# Substitutions at the interface of a nanobody and a bacterial GIY-YIG domain-containing protein

The starting design was a nanobody (VHH) set against the helices and a strand of a bacterial GIY-YIG domain-containing protein. All complexes were modelled, and the binding outcomes were predicted from them rather than measured.

Target sequence: MKLMKIFYVYILASKKDGFLYTGLTSDLPKRIWEHKEGVAEGHTKSYSIKRLVYYEIHDTFEQAEIREKRIKRWRREWKDRLVEERNPEWNDLYSEICK

Starting design: EVQLVESGGGVVQPGGSLRLSCAASGFTSGLAHVYWYRQAAGIERELIASIEIDGETEYVKSVKGRFTISRDNSENTMYLQMNSLRAEDTGLYYCAKLKPGGGYVPGIVSPDELYWGQGTLVTVSS

The two are predicted to dock like this:
Amino acid sequence: MKLMKIFYVYILASKKDGFLYTGLTSDLPKRIWEHKEGVAEGHTKSYSIKRLVYYEIHDTFEQAEIREKRIKRWRREWKDRLVEERNPEWNDLYSEICK
Amino acid sequence: EVQLVESGGGVVQPGGSLRLSCAASGFTSGLAHVYWYRQAAGIERELIASIEIDGETEYVKSVKGRFTISRDNSENTMYLQMNSLRAEDTGLYYCAKLKPGGGYVPGIVSPDELYWGQGTLVTVSS
């Protein structure tokens, strides 16, 4: 039996009206933990972009990469709508994914 | 409260056209993912078309080239333009929108994760 890997496209926020970050990972709990602990390098660390406000699942890296690049190019209003469709209160979803 | 109301159904001859509308209300922001389903008598509802926030569309093979999904976010209204209608297109047509929730698999959406309209009947007959 072939081991199936899943890929996550996710959005972090500093707060509802704050900075957003779009990312791709195969291990969502670990990646979000890295952001929250400040061990992730770069822009998200500098602006404390740590709240997981959106995620979606893909069964291939290629689909996830295409989706991530597409979302990264969206204007802010479209990213807000994507988050609010599933998470209208902008809750941090981290505890939900660690179950 | 979230409501979806379809309209524009009716009786039309084969080869004819209809334009369905779906008016949406009760959302805190504009429509993100919007779907059209149809249901023939004795059959489960089938997804026939979808439109994404950025306007990208997908269609099942049986309607591709004949049906066009579109929307007007300023009025929270979605449309399905149906051309070259056939008898097998007869059925109840529903619009649908994702409920709030956690993560999901794009393209594979459970009916339990959707808000539904009441449906609008399309009858294609001579």
């Amino acid at each position: 039996m072939k081991l199936m890997k899943i890929f996550y496209v996710y959005i972090l926020a500093s707060k509802k009206d704050g900075f957003l970050y779009t990312g791709l990972t195969s291990d969502l709990p670990k990646r979000i933990w890295e952001h929250k602990e400040g061990v992730a390098e770069g822009h998200t660390k500098s602006y404390s972009i740590k709240r997981l406000v959106y995620y979606e699942i893909h069964d291939t890296f290629e689909q996830a990469e295409i989706r991530e690049k597409r979302i990264k190019r969206w204007r802010r209003e479209w990213k807000d709508r994507l988050v609010e469709e599933r998470n209208p209160e902008w809750n941090d979803l981290y505890s939900e994914i660690c179950k | 409260e979230v409501q979806l109301v379809e309209s524009g159904g009716g009786v039309v001859q084969p080869g004819g056209s209809l334009r369905l509308s779906c008016a949406a209300s009760g959302f805190t922001s504009g429509l993100a993912h919007v779907y059209w389903y149809r249901q023939a008598a004795g059959i489960e509802r089938e997804l026939i078309a979808s439109i994404e926030i950025d306007g990208e569309t997908e269609y099942v093979k049986s309607v591709k080239g004949r049906f066009t999904i579109s929307r007007d976010n300023s009025e929270n209204t979605m449309y399905l333009q149906m051309n070259s209608l056939r008898a097998e297109d007869t059925g109840l047509y529903y619009c649908a929108k994702l409920k709030p929730g956690g993560g999901y698999v794009p393209g594979i959406v459970s009916p339990d994760e959707l808000y539904w309209g009441q449906g609008t009947l399309v009858t294609v007959s001579s």

Residues are numbered sequentially along each chain, without an antibody numbering scheme. In the binder's first complementarity-determining region (CDR1), Ala32 and His33 met target Glu85. CDR2 placed Ile53 against target Trp74, Trp78, Arg81 and Leu82, while its acidic side chains paired with target Arg67 and Arg70. CDR3 made backbone hydrogen bonds to target Arg86 and then followed the target strand from Tyr54 to His58. Each variant was built on the current lead, initially this design, and compared with it.

## The target strand and the helical face

Pro100Gly/Tyr104Ala/Pro106Glu ranked far worse than the starting design, and could not be placed reliably on the target. The prolines had rested against target Pro88, Glu56 and His58, and the tyrosine against target Tyr54 and Arg86. Removing all three rings may have loosened CDR3 and reduced its contact surface.

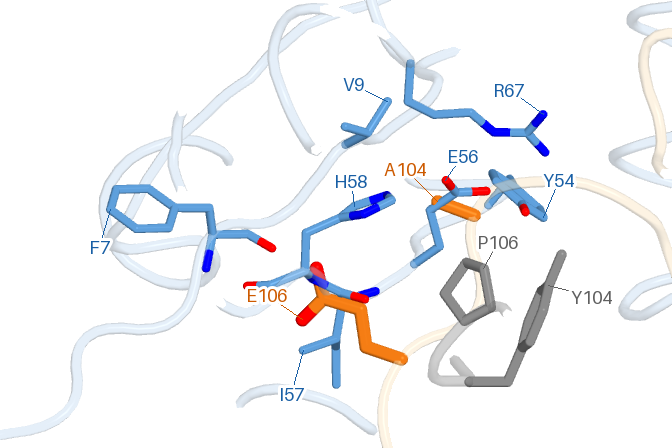
Pro106Glu and Tyr104Ala laid onto the earlier pose near target Tyr54, Glu56 and His58, with old side chains gray, new ones orange and target residues blue. Here and below, any dashes link polar atoms that lie close in one sampled model; the text counts only contacts that most of the models share.

Ala32Ile/Gly101Arg was predicted to bind more weakly. Binder Ala32 had touched target Glu85, and binder Gly101 had shared a backbone hydrogen bond with target Arg86. Either larger side chain might have crowded its site, but the variant's pose was too uncertain to tell.

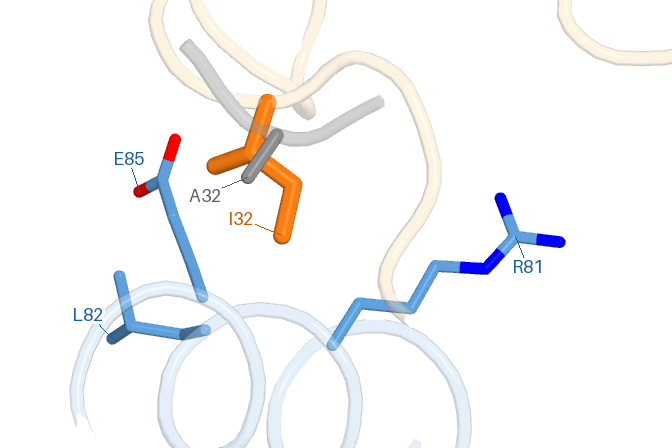
Ala32Ile beside target Arg81, Leu82 and Glu85.

Glu52Trp/Pro100Val ranked far worse, with no dependable binding geometry. Tryptophan could not reproduce the glutamate's salt bridge to target Arg67, and valine replaced the rigid ring that had met target Pro88. Either loss could have contributed.

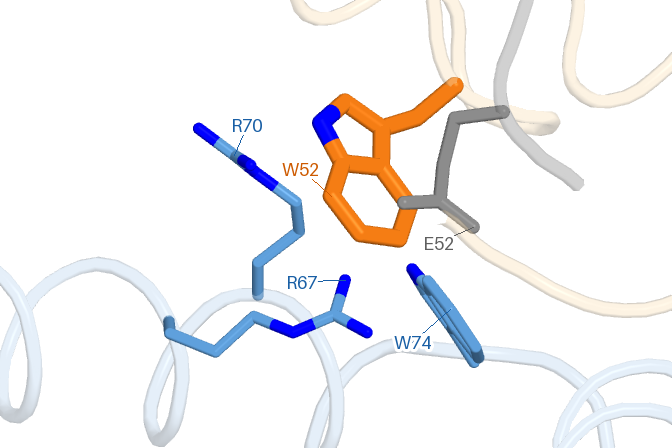
Glu52Trp with target Arg67, Arg70 and Trp74.

His33Thr/Gly107Ser ranked far better and became the current lead. The smaller threonine kept the hydrogen bonds to target Glu85 without histidine's packing, while position 107 in CDR3 had no steady contact before or after. Nearby, binder Leu31 gained contact with target Glu77 and Arg81, and target Glu85 now touched binder Ile53 instead of Ala32 and Leu98. CDR1 may have settled more comfortably, although neither change was tested alone.

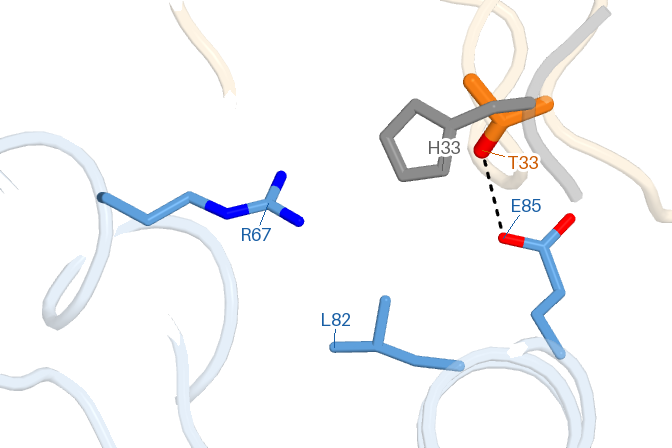
His33Thr with target Arg67, Leu82 and Glu85.

Much weaker binding was predicted for Leu31Tyr/Ile53Val/Glu113Asp, whose placement was unresolved. It enlarged the CDR1 residue beside target Glu77 and Arg81, trimmed the CDR2 residue on the tryptophan patch, and shortened the CDR3 acid paired with target Arg86. Even the two conservative changes may have cost necessary reach.

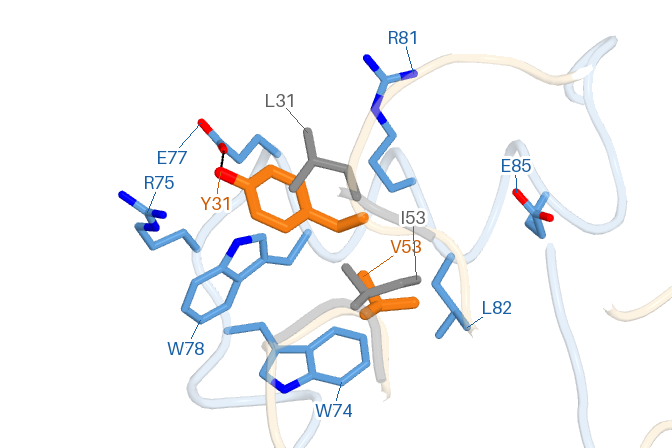
Ile53Val and Leu31Tyr near target Trp74, Glu77, Trp78 and Arg81.

Gly101Asn/Tyr104Ile ranked far below the current lead and gave no trustworthy pose. Binder Tyr104 had hydrogen-bonded to target Tyr54 and lain against both it and target Arg86. Asparagine may have strained the glycine-rich turn at that arginine, or the β-branched isoleucine may have fitted poorly along the strand.

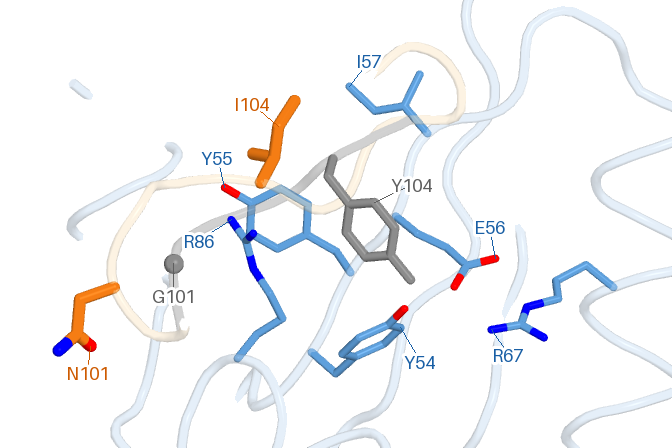
Tyr104Ile and Gly101Asn near target Tyr54, Ile57 and Arg86.

Leu31His/Thr33Trp also ranked far worse. These CDR1 changes replaced the leucine against target Glu77 and Arg81 and the threonine bonded to target Glu85. The rigid indole may have been hard to accommodate, but the new contacts could not be established.

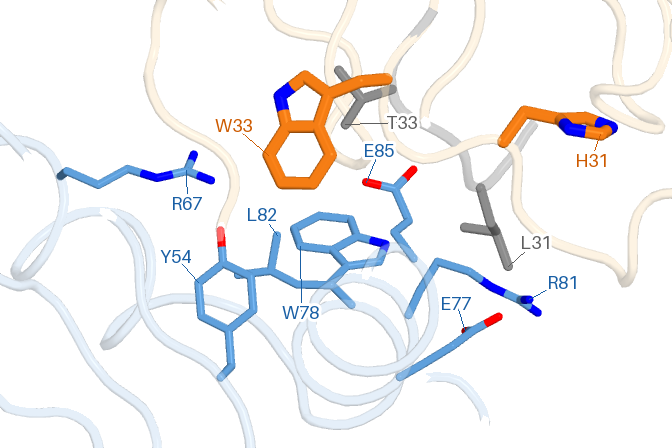
Leu31His and Thr33Trp laid onto the earlier pose near target Glu77, Arg81 and Glu85.

## The interface rim and the turn around target Arg86

Ser29His/Glu56Phe/Pro106Val was predicted to bind more tightly, and all three changes were carried forward. In CDR1, His29 hydrogen-bonded to target Glu84, where serine had made no steady contact. In CDR2, Phe56 lay against target Arg70, as the glutamate had. Binder Val106 kept proline's contacts with target Glu56 and His58 and added a backbone hydrogen bond to target Ile57, plausibly because valine has the amide hydrogen that proline lacks.

Elsewhere, binder Lys97 gained a salt bridge to target Glu85, while binder Leu31 lost its packing and Thr33 a hydrogen bond. The binder's framework Arg71 also came near the like-charged target Arg81. The net gain could not be assigned to any one change.

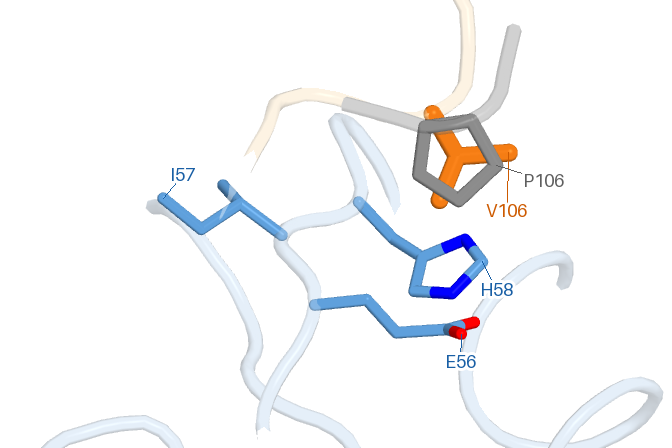
Pro106Val alongside target Glu56, Ile57 and His58.

Leu98Ile/Gly101Gln ranked far worse than this new lead, and its orientation remained uncertain. Binder Leu98 had leaned on target Glu85 and Arg86, close to the backbone bond made by binder Gly101. Altered branching or an added side chain could have distorted this part of CDR3.

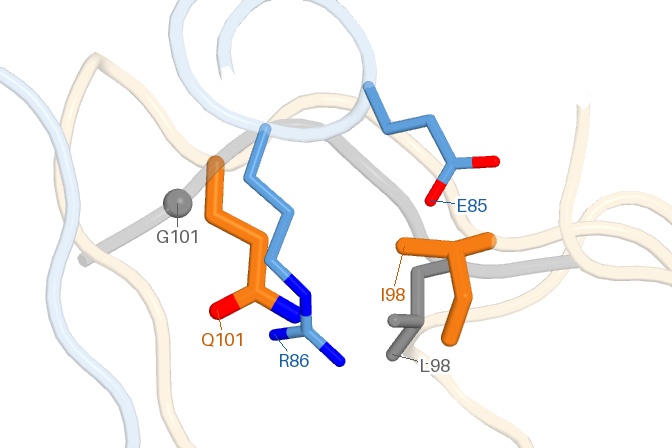
Leu98Ile and Gly101Gln beside target Glu85 and Arg86.

For Asp54Arg/Phe56Gln/Val106Ile, predicted binding was far weaker and no reliable complex emerged. Binder Asp54 had formed a salt bridge with target Arg70 and a hydrogen bond with target Trp74, so reversing its charge probably introduced repulsion. Losing the neighbouring aromatic ring or enlarging the valine on the strand may also have mattered.

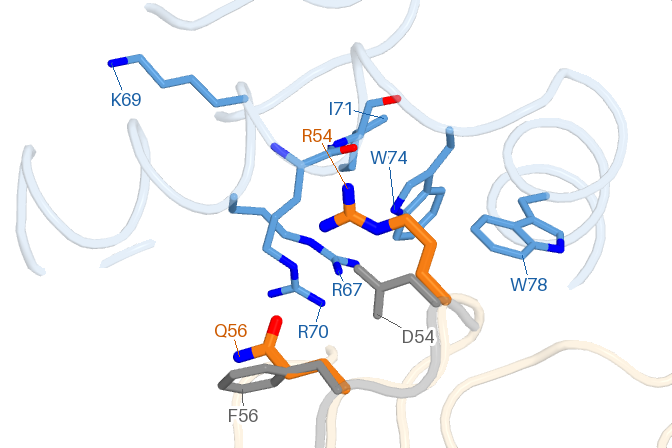
Asp54Arg and Phe56Gln laid onto the earlier pose near target Arg67, Arg70 and Trp74.

Phe56Trp/Gly101Leu ranked far worse. Tryptophan kept the contact with target Arg70 and also reached target Ile66. Leucine touched target Arg86 but lost glycine's backbone bond to it, and binder Gly102, Gly103 and Tyr104 lost theirs to target Arg86, Tyr55 and Ile57, respectively. The added packing apparently could not offset this disruption of CDR3.

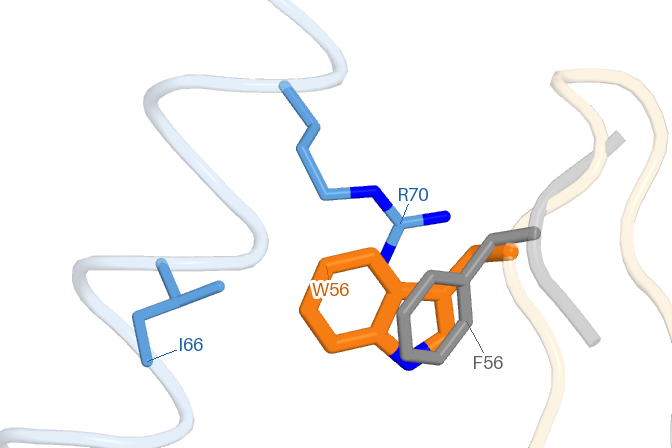
Phe56Trp with target Ile66 and Arg70.

Gly102Gln/Ser107His was predicted to bind more weakly. Glutamine retained the backbone bond to target Arg86 and added a hydrogen bond to target Glu96. Histidine touched target Gln63 but gave up the hydrogen bond that serine made to target Asp59 in the current lead. That loss, or reduced flexibility in the turn, may have outweighed the new contacts.

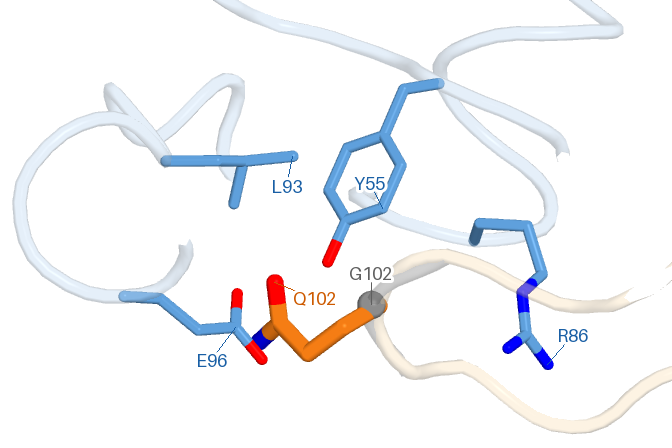
Gly102Gln among target Tyr55, Arg86, Leu93 and Glu96.

Glu52Gly/Gly101Arg ranked much worse and could not be positioned with confidence. It removed the acid paired with target Arg67 and put a long, positive side chain where glycine had bonded to target Arg86. Both changes plausibly suited these arginines poorly.

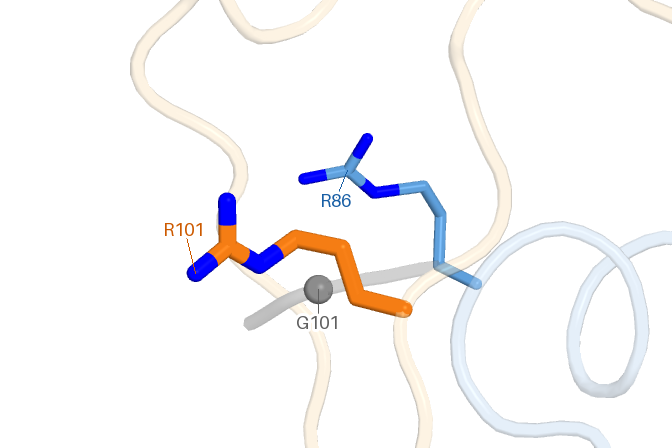
Gly101Arg next to target Arg86.

## Contacts around target Tyr54, Glu85 and Arg86

Tyr104Phe/Val109Ile ranked better and became the current lead. Phenylalanine exchanged the hydrogen bond to target Tyr54 for packing against it, while keeping the contacts with target Glu56 and Arg86 and the backbone bond to target Ile57. The site may have preferred a less polar ring. Binder position 109 had no steady target contact in either form, though an indirect effect on CDR3 remained possible.

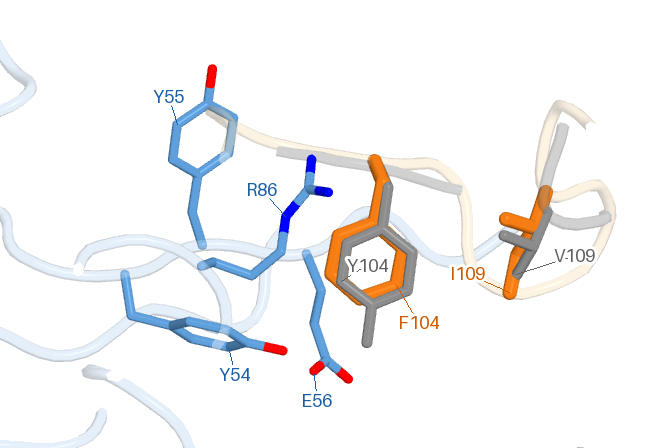
Tyr104Phe and Val109Ile with target Tyr54, Tyr55, Glu56 and Arg86.

Weaker binding was predicted for Ala32Pro/Glu113Leu. Proline touched target Glu85 as alanine had, but leucine only grazed target Arg86, where glutamate had formed a salt bridge. Binder Thr33 regained hydrogen bonds to target Glu85, whereas binder Lys97 lost its salt bridge there and binder His29 left target Glu84. The lost charge pairs were a plausible cause.

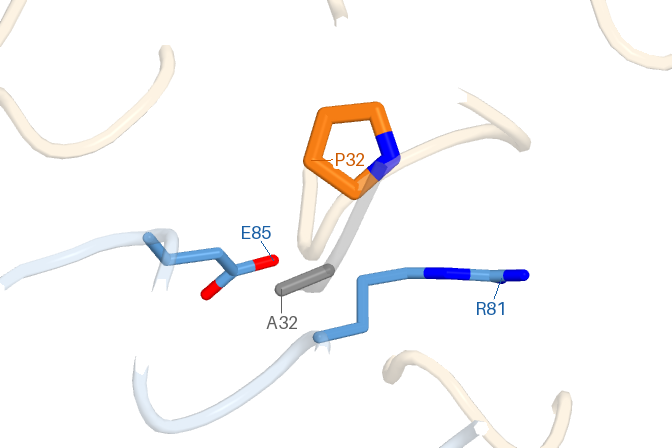
Ala32Pro beside target Arg81 and Glu85.

Gly101Ser/Ser107Thr ranked far worse. Serine kept the backbone bond to target Arg86 and even added a hydrogen bond, but threonine lost the one to target Asp59. Binder Phe104 also lost contact with target Tyr54 and Glu56, and the salt bridge from binder Glu113 to target Arg86 disappeared. Small additions thus appeared to unsettle much of CDR3.

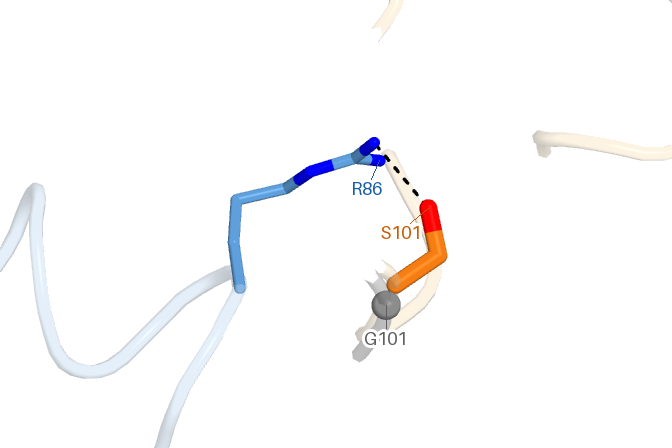
Gly101Ser next to target Arg86.

Thr33Arg/Phe104Leu ranked about level with the current lead and was not carried forward. Where threonine had only brushed target Glu85, arginine formed salt bridges with target Glu56 and Glu85 and hydrogen-bonded to target Tyr54. However, it approached the positive target Arg67, and binder Lys97 lost its salt bridge. Leucine kept the contacts with target Ile57 and Arg86 but not those with target Tyr54 and Glu56. Gains and losses seemingly cancelled.

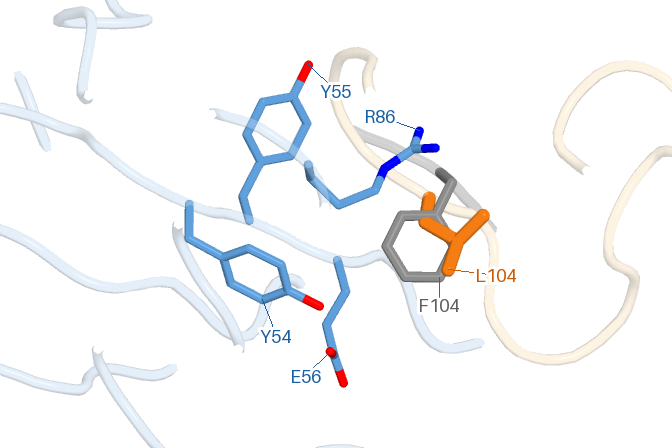
Phe104Leu with target Tyr54, Tyr55, Glu56 and Arg86.

## The whole interface

The best design carried Ser29His/His33Thr/Glu56Phe/Tyr104Phe/Pro106Val/Gly107Ser/Val109Ile. It ranked far better than the starting design, and its interface was modelled with confidence.

Final design: EVQLVESGGGVVQPGGSLRLSCAASGFTHGLATVYWYRQAAGIERELIASIEIDGFTEYVKSVKGRFTISRDNSENTMYLQMNSLRAEDTGLYYCAKLKPGGGFVVSIISPDELYWGQGTLVTVSS

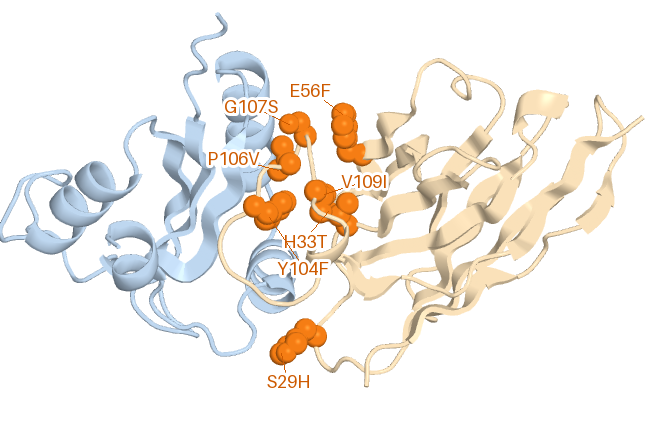
The final complex, with the target pale blue, the binder pale orange and side chains that differ from the start as orange spheres.

Because changes were always combined, preferences at single positions remained inferences. In CDR3, the predictions favored glycines at binder positions 101 to 103, with the backbone bonded to target Arg86 and Tyr55, supported by binder Leu98, Pro100 and the acidic Glu113. Along the target strand, they favored a nonpolar ring at binder position 104, valine with its free backbone amide at 106, and a small hydroxyl side chain at 107 near target Asp59.

In CDR2, they favored hydrophobic Ile53 on the tryptophan patch, acids at 52 and 54 facing target Arg67 and Arg70, and phenylalanine at binder position 56. In CDR1, they favored His29 near target Glu84, and small residues at binder positions 32 and 33, although arginine was tolerated at 33 in one pairing.

The predictions argued against removing the acids at binder positions 52, 54 and 113, and against trading backbone hydrogen bonds for bulk. Their most repeated warning concerned binder Gly101: every variant that replaced it ranked worse, even when the replacement was as small as serine.